Engineer: The target is a DUF3848 domain-containing protein from Eubacteriales: MTNEEMMRQLYERMAAEQQKYKAWLLEQPPNVILDNACKYTVREDIVMEMEVLKLTDAQAAALLRSRTPLADVYRAWEQAETHHMDDVRDVIEARADTVIQAEKEKGQREER

The starting binder is this nanobody, numbered sequentially along its chain: EVQLVESGGGLVQAGGSLRLSCVASGITIANNYMAWYRQPPGNERDWVATIGGGGTFYADSVKGRFTVSRDNAKNTLYLQMNSLEPEDTATYYCWDADNVIWGQGTLVTVSS

Modelled complex:
Amino acid sequence: MTNEEMMRQLYERMAAEQQKYKAWLLEQPPNVILDNACKYTVREDIVMEMEVLKLTDAQAAALLRSRTPLADVYRAWEQAETHHMDDVRDVIEARADTVIQAEKEKGQREER
Amino acid sequence: EVQLVESGGGLVQAGGSLRLSCVASGITIANNYMAWYRQPPGNERDWVATIGGGGTFYADSVKGRFTVSRDNAKNTLYLQMNSLEPEDTATYYCWDADNVIWGQGTLVTVSS
Repeated sequence: MTNEEMMRQLYERMAAEQQKYKAWLLEQPPNVILDNACKYTVREDIVMEMEVLKLTDAQAAALLRSRTPLADVYRAWEQAETHHMDDVRDVIEARADTVIQAEKEKGQREER
Repeated sequence: EVQLVESGGGLVQAGGSLRLSCVASGITIANNYMAWYRQPPGNERDWVATIGGGGTFYADSVKGRFTVSRDNAKNTLYLQMNSLEPEDTATYYCWDADNVIWGQGTLVTVSS
């Protein structure tokens, strides 16, 4: 198989996996859906990235050995260290600082 | 190789009981969302029960009659089926939602 054929097959397999996962999830009670919402979203992101990602022949072939490459990549993502909570903290602090700075500017204009 | 293998199906009279087993190999099912489905002859595959997130969940048609459970030491999912009715006649499938894989199914026939 050419690299282009392998990448197409890999994308199609991952998309089919996601469709099966979604179908199961939609049959569950709402609290199960909510418990799995983050996982659903990350899996969607993986499939979306496969549309633009360029893998070597060896990388594409390695992933194609699995019948469920999306589940495999998600498991690897789940084990990877993320900085999500650092980003959340940074945004909270930045928003607070924006409000504080705006109050300072109002006070300076009123003194002028 | 990753597999889910169902067993315990057979012929049973209405009002009887059966216990289905699903043995996983190549994966560990502890902490996974696992489900049972069934496909009646000539019909679509229907959700029966889910276990995961510390809870169990059932389709309305089987509530109070069926119990899903698992034994992590044996890497096995169970479906205890009591008060069986002819409408329970189907091929029963094991599903691992985390790995997005199906078992091959086990036939249950309930005679009146």

Where do they meet?

Analyst: All structures and binding effects here are predictions, so experiments might show something different. The site is mostly helical. Binder Y33, Y37, W95 and A97 surround target W24, while binder W47, T50 and F57 cover target E27, Q28, P29 and V32. CDR3 also reaches target E17, K20, K39 and R75.

Engineer: What does Y33H+F57L do? Y33 in CDR1 touches target W24, V32 and N36, and F57 in CDR2 touches target P29 and V32.

Analyst: It is predicted to destabilize the complex greatly, leaving no reliable pose. Histidine's smaller, more polar ring may cover that patch poorly, though either replacement could be responsible.

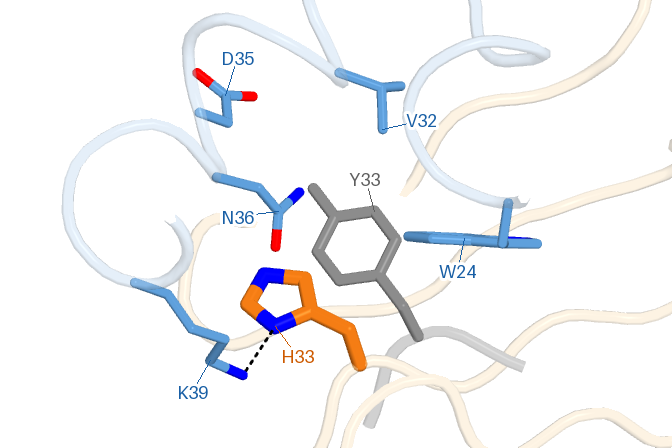
Y33H, with the old side chain gray, the new one orange, and target W24, V32 and N36 blue. Throughout, dashed lines are the polar contacts of just the one model drawn; the description keeps to bonds found in a majority of the models.

Engineer: And A97R+V100N, in CDR3? A97 rests against target W24, and V100 against target E17 and K20.

Analyst: The modelled interaction gets much weaker, and the binder's placement becomes uncertain. Arginine may crowd the target tryptophan, while asparagine gives up valine's nonpolar surface.

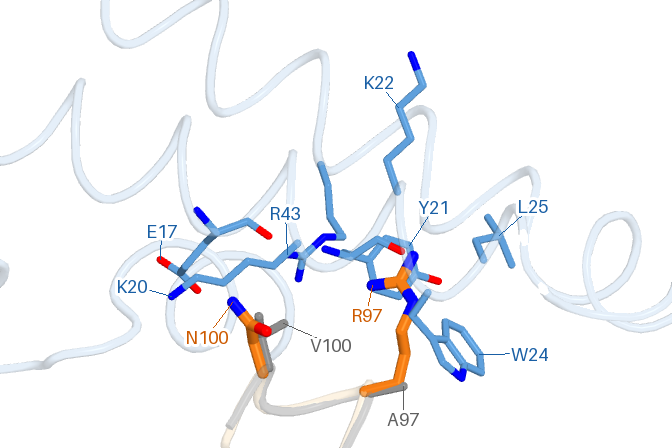
A97R+V100N overlaid on the earlier pose, near target E17, K20 and W24.

Engineer: What about F57I+D98S? F57 lies on target P29 and V32, and D98 in CDR3 forms a salt bridge with target K39.

Analyst: Predicted binding diminishes sharply. No dependable arrangement emerges, possibly because serine cannot supply the charge that pairs with the lysine.

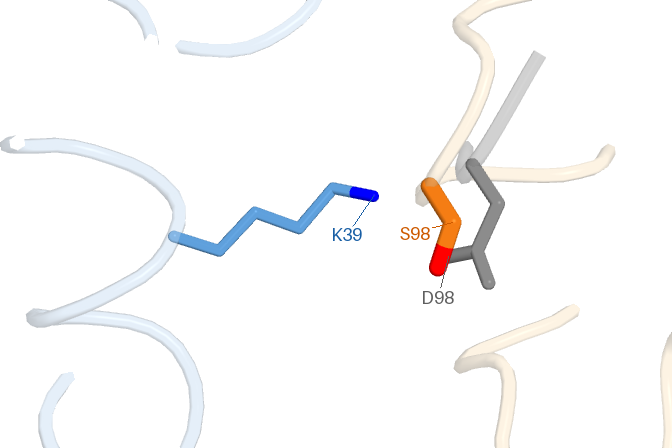
D98S beside target K39.

Engineer: How does Y33W+A35T fare in CDR1? Y33 meets target W24, V32 and N36, while A35 only grazes that W24.

Analyst: This mutant is predicted to stabilize the complex and becomes the running best. W33 keeps those partners and adds target D35, while T35 packs against and hydrogen-bonds to target W24. Binder W47 gains a hydrogen bond to target Q28 and binder F57 reaches target N31, though CDR3 loses some contact with target E17 and K20. A broader ring and a small hydroxyl group plausibly fit better around the target tryptophan, but their contributions cannot be separated.

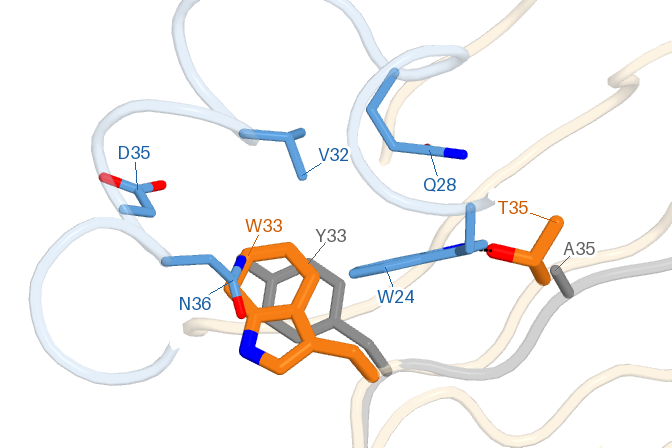
Y33W+A35T with target W24, V32, D35 and N36.

Engineer: From there, what about T35W+I101Q? T35 bonds to target W24, and I101 in CDR3 has no lasting target contact.

Analyst: The complex is predicted to be far less stable, without a trustworthy pose. Tryptophan probably overfills the space that threonine occupies.

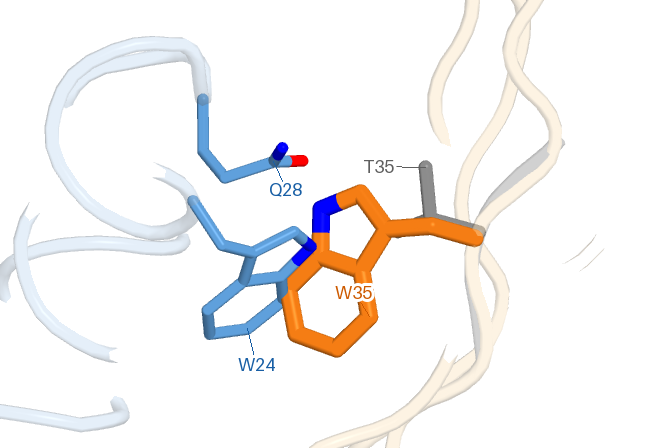
T35W superimposed on the earlier pose, by target W24 and Q28.

Engineer: And T50W+I101Y? T50 in CDR2 hydrogen-bonds to target Q28, while I101 lacks a steady partner.

Analyst: The pair is predicted to diminish binding severely. The geometry is unresolved, but a bulky ring at 50 would remove the bonding hydroxyl and could crowd the target loop.

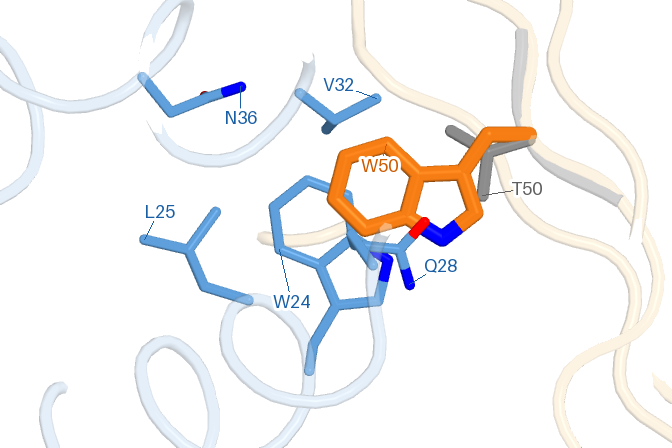
T50W laid over the earlier pose, near target W24, Q28 and V32.

Engineer: What happens with F57G+V100I? F57 now touches target P29, N31 and V32, and V100 touches target K20.

Analyst: Predicted binding is essentially unchanged, so neither replacement is kept. G57 only skims target P29 and V32. I100 contacts target E17 and K20 and makes a backbone hydrogen bond with target R67. Hydrogen bonds also appear to target N31 and N36, while the one to target R75 goes. The gains may offset the missing ring, or that ring may matter little.

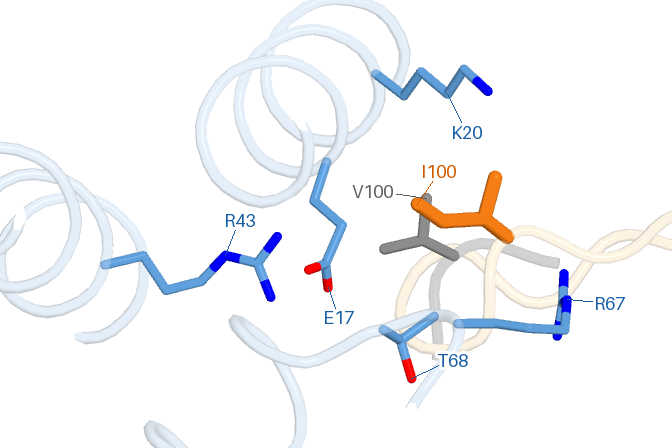
V100I among target E17, K20 and R67.

Engineer: How about V100Q+I101Q? V100 leans on target K20, and I101 has no regular contact.

Analyst: The modelled interaction weakens greatly, with no clear docking position. Flexible, polar glutamine may pack against the lysine's carbon chain less well than compact valine does.

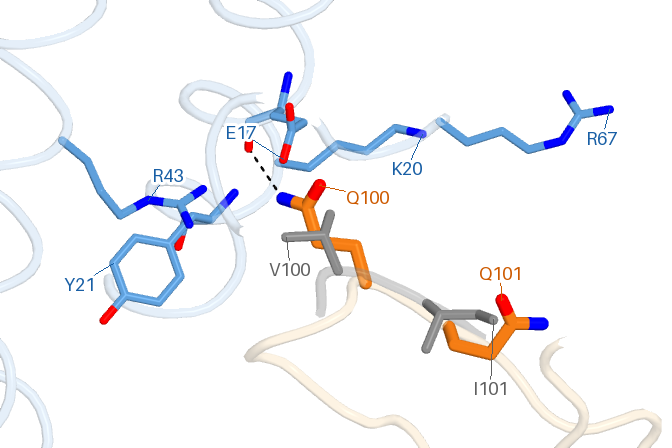
V100Q+I101Q near target E17, K20 and Y21.

Engineer: And D98L+I101L? D98 pairs with target K39, whereas I101 holds nothing consistently.

Analyst: A large destabilization is predicted. L98 settles against target Y21 without the salt bridge, and L101 finds no steady partner. Binder T35 loses its packing with target W24, and binder N99 its bond to target R75. Nonpolar contact seems a poor substitute for the charge pair.

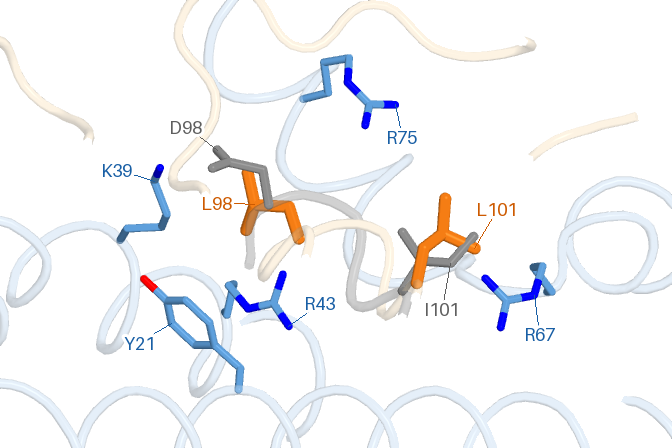
D98L+I101L with target Y21, K39 and R75.

Engineer: What of W33V+A97R? W33 spans target W24, V32, D35 and N36, and A97 adjoins the same W24.

Analyst: Computed binding falls steeply, and the pose is uncertain. Valine probably covers too little surface, and arginine may again be too large for alanine's place.

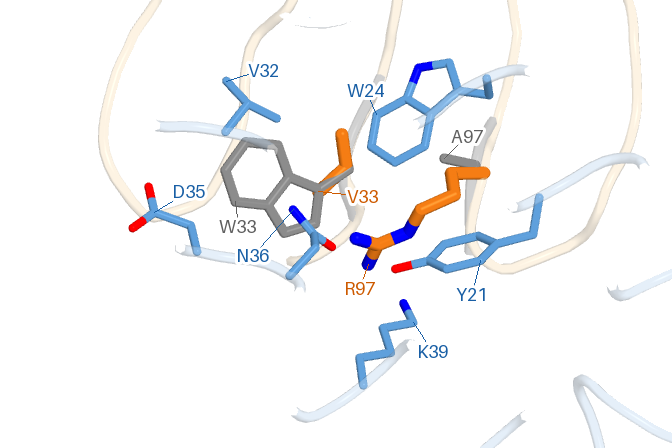
W33V+A97R placed on the earlier pose, with target W24, V32 and N36.

Engineer: And W33S+T35Y? W33 covers that same patch, and T35 hydrogen-bonds to target W24.

Analyst: This mutant is predicted to destabilize the complex heavily. Its contacts cannot be assigned, but putting the small residue at 33 and the ring at 35 may leave a gap beside a clash.

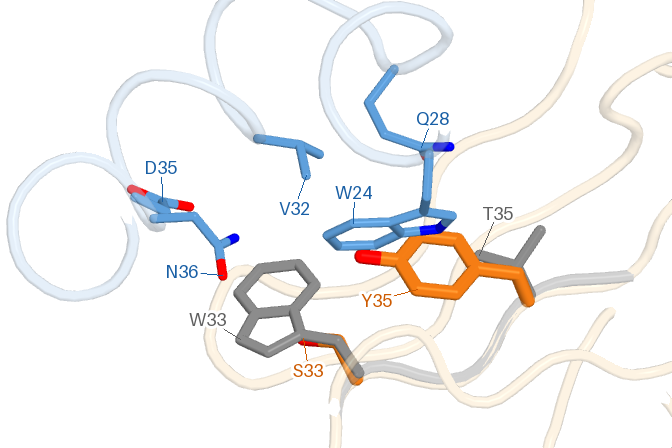
W33S+T35Y overlaid on the earlier pose, beside target W24, Q28 and V32.

Engineer: What does W95V+V100K do? W95 in CDR3 lies against target W24, and V100 against target K20.

Analyst: The modelled interaction becomes far weaker, with no convincing pose. Likely costs are the lost aromatic packing and a positive charge near the target lysine.

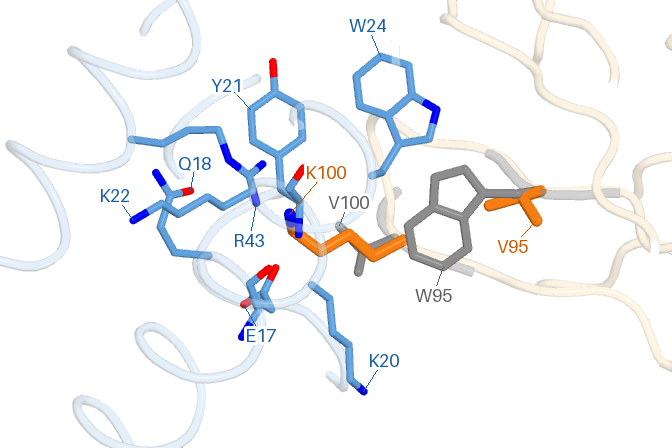
W95V+V100K set on the earlier pose, near target K20, W24 and R43.

Engineer: How about N32D+V100T? Binder N32 in CDR1 has no persistent target contact, and V100 meets target K20.

Analyst: It is predicted to boost binding, and both replacements join the running best. D32 lightly brushes target R75, T100 packs against target K20 and Y21, and binder D98 gains a backbone hydrogen bond with target R43. Threonine keeps valine's branched shape while adding polarity, and aspartate may attract the arginine; either could help.

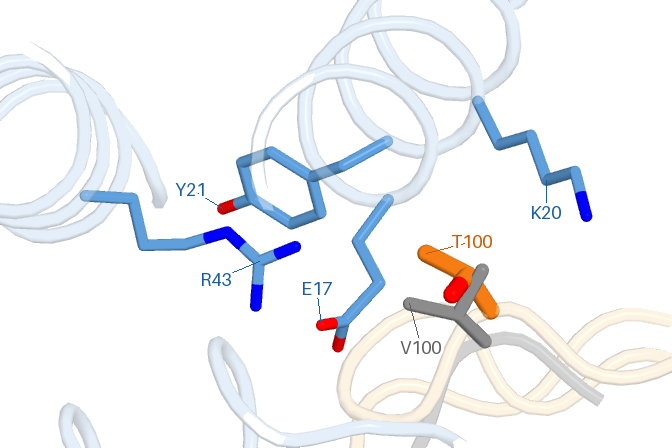
V100T beside target K20, Y21 and R43.

Engineer: On that design, what about T50N+T100S? T50 bonds to target Q28, and T100 contacts target K20 and Y21.

Analyst: Predicted binding is greatly diminished. N50 keeps the hydrogen bond, but S100 retains only target K20. Binder Y37 and W47 also lose packing with target E27 and Q28, respectively. Threonine's shape may matter at either position, beyond its ability to hydrogen-bond.

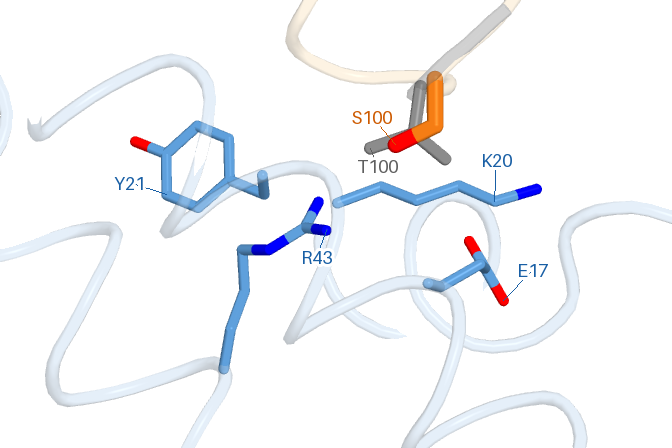
T100S with target K20 and Y21.

Engineer: And T50K+I101D? T50 has its bond to target Q28, and I101 still has no stable partner.

Analyst: The modelled complex is strongly destabilized and has no well-defined arrangement. Lysine may be too long for threonine's place, though the added aspartate could also contribute.

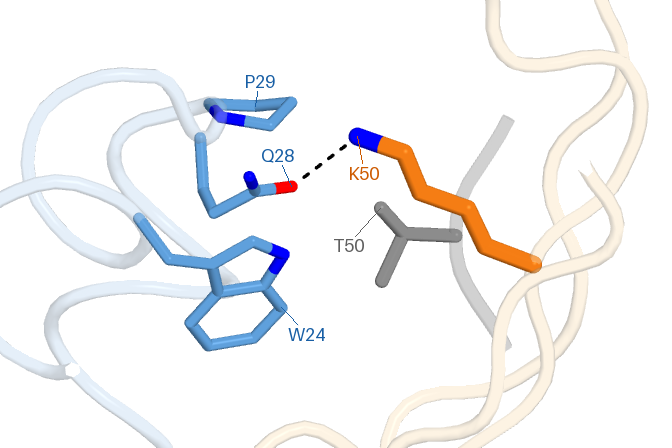
T50K near target W24, Q28 and P29.

Engineer: What comes of D98E+T100G? D98 engages target K39 and R43, and T100 rests on target K20 and Y21.

Analyst: The modelled interaction gets weaker. E98 preserves the salt bridge but loses the backbone bond with target R43, and G100 scarcely reaches target K20. Binder N99 also loses its bond to target R75. Retaining the charge may limit the damage, while glycine offers no side chain for packing.

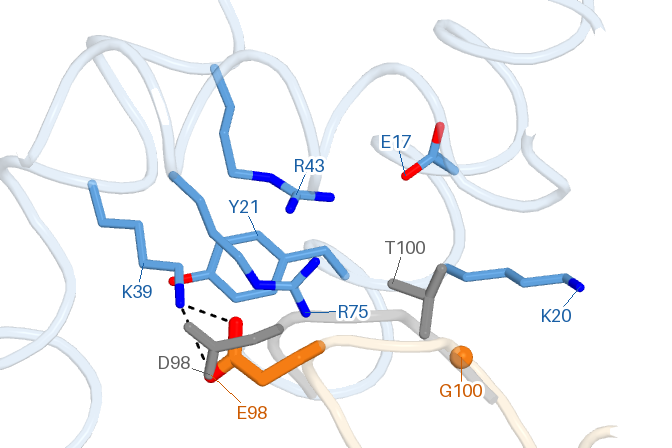
D98E+T100G among target K20, Y21, K39 and R43.

Engineer: And T50D+T100R? These threonines meet target Q28 and the target K20 and Y21 pair, respectively.

Analyst: A major loss of binding is predicted, with no credible placement. Aspartate may be costly to bury, and arginine may be too bulky and positive beside target K20.

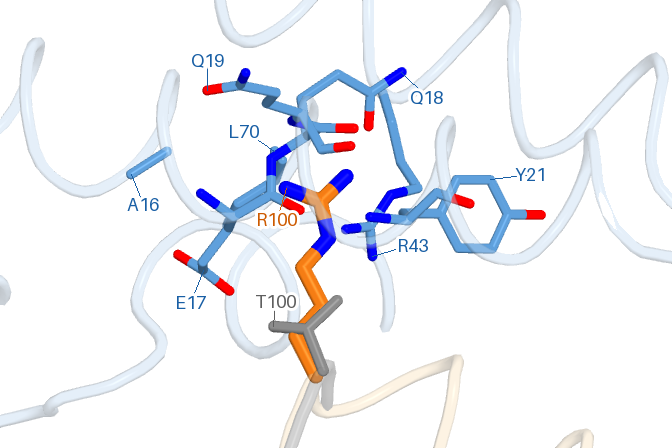
T100R superimposed on the earlier pose, near target E17, Y21 and R43.

Engineer: What about F57D+N99L? F57 currently touches target P29 and V32, and N99 in CDR3 hydrogen-bonds to target R75.

Analyst: The modelled interaction gets stronger, making this the running best. D57 stays against target P29 and hydrogen-bonds to target N31, while L99 only brushes target T68, A71 and R75. That arginine now forms a salt bridge with binder D32, packs against binder I27 and makes a backbone hydrogen bond with binder T28. Removing the asparagine may free it to engage CDR1, though the new bond at 57 could matter as much.

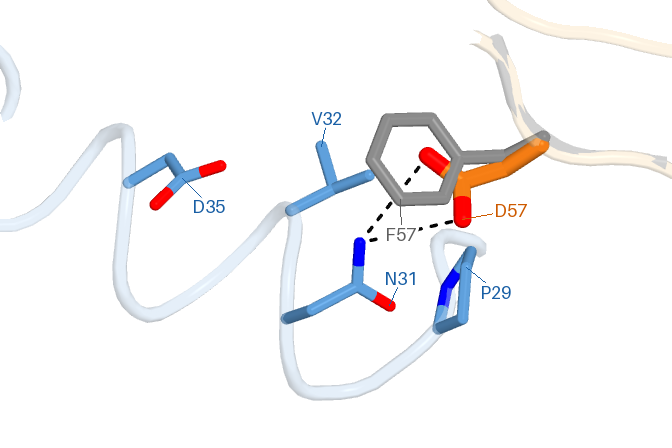
F57D beside target P29, N31 and V32.

Engineer: Which design is best overall?

Analyst: The one carrying N32D+Y33W+A35T+F57D+N99L+V100T, predicted to bind far better than the start, with a confidently modelled interface: EVQLVESGGGLVQAGGSLRLSCVASGITIANDWMTWYRQPPGNERDWVATIGGGGTDYADSVKGRFTVSRDNAKNTLYLQMNSLEPEDTATYYCWDADLTIWGQGTLVTVSS

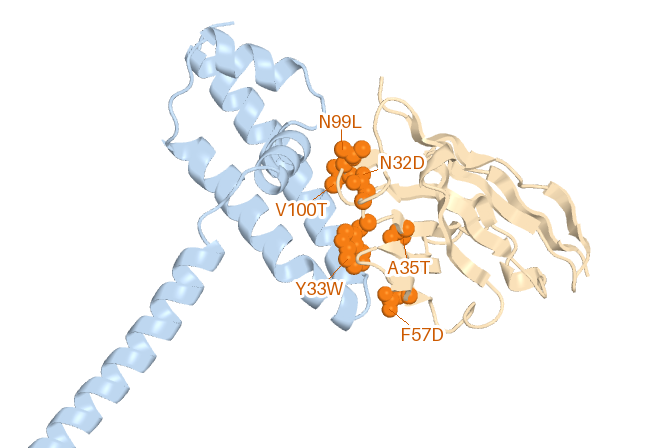
The whole final complex, with the target pale blue, the binder pale orange and the replaced side chains as orange spheres.

Engineer: So what does this target want from a binder?

Analyst: The replacements come in pairs, so individual preferences are inferences. The predictions favor enclosing target W24 with aromatic binder residues W33, Y37 and W95, alongside small T35 and A97. They favor binder W47 and T50 hydrogen-bonding to target Q28, and aspartates at binder 32 and 98 facing target R75 and K39. Binder 100 suits a side chain branched near the backbone, such as threonine, valine or isoleucine, against target K20. Binder 57 need not be aromatic, since aspartate can bond to target N31, and binder 99 can give up its hydrogen bond.

They disfavor shrinking the binder's rings at 33 or 95, adding bulk at 35, 50 or 97, and removing the charge at 98. At binder 100, both tiny and long side chains fare poorly, and at 50 even asparagine and aspartate appear to be poor substitutes for threonine.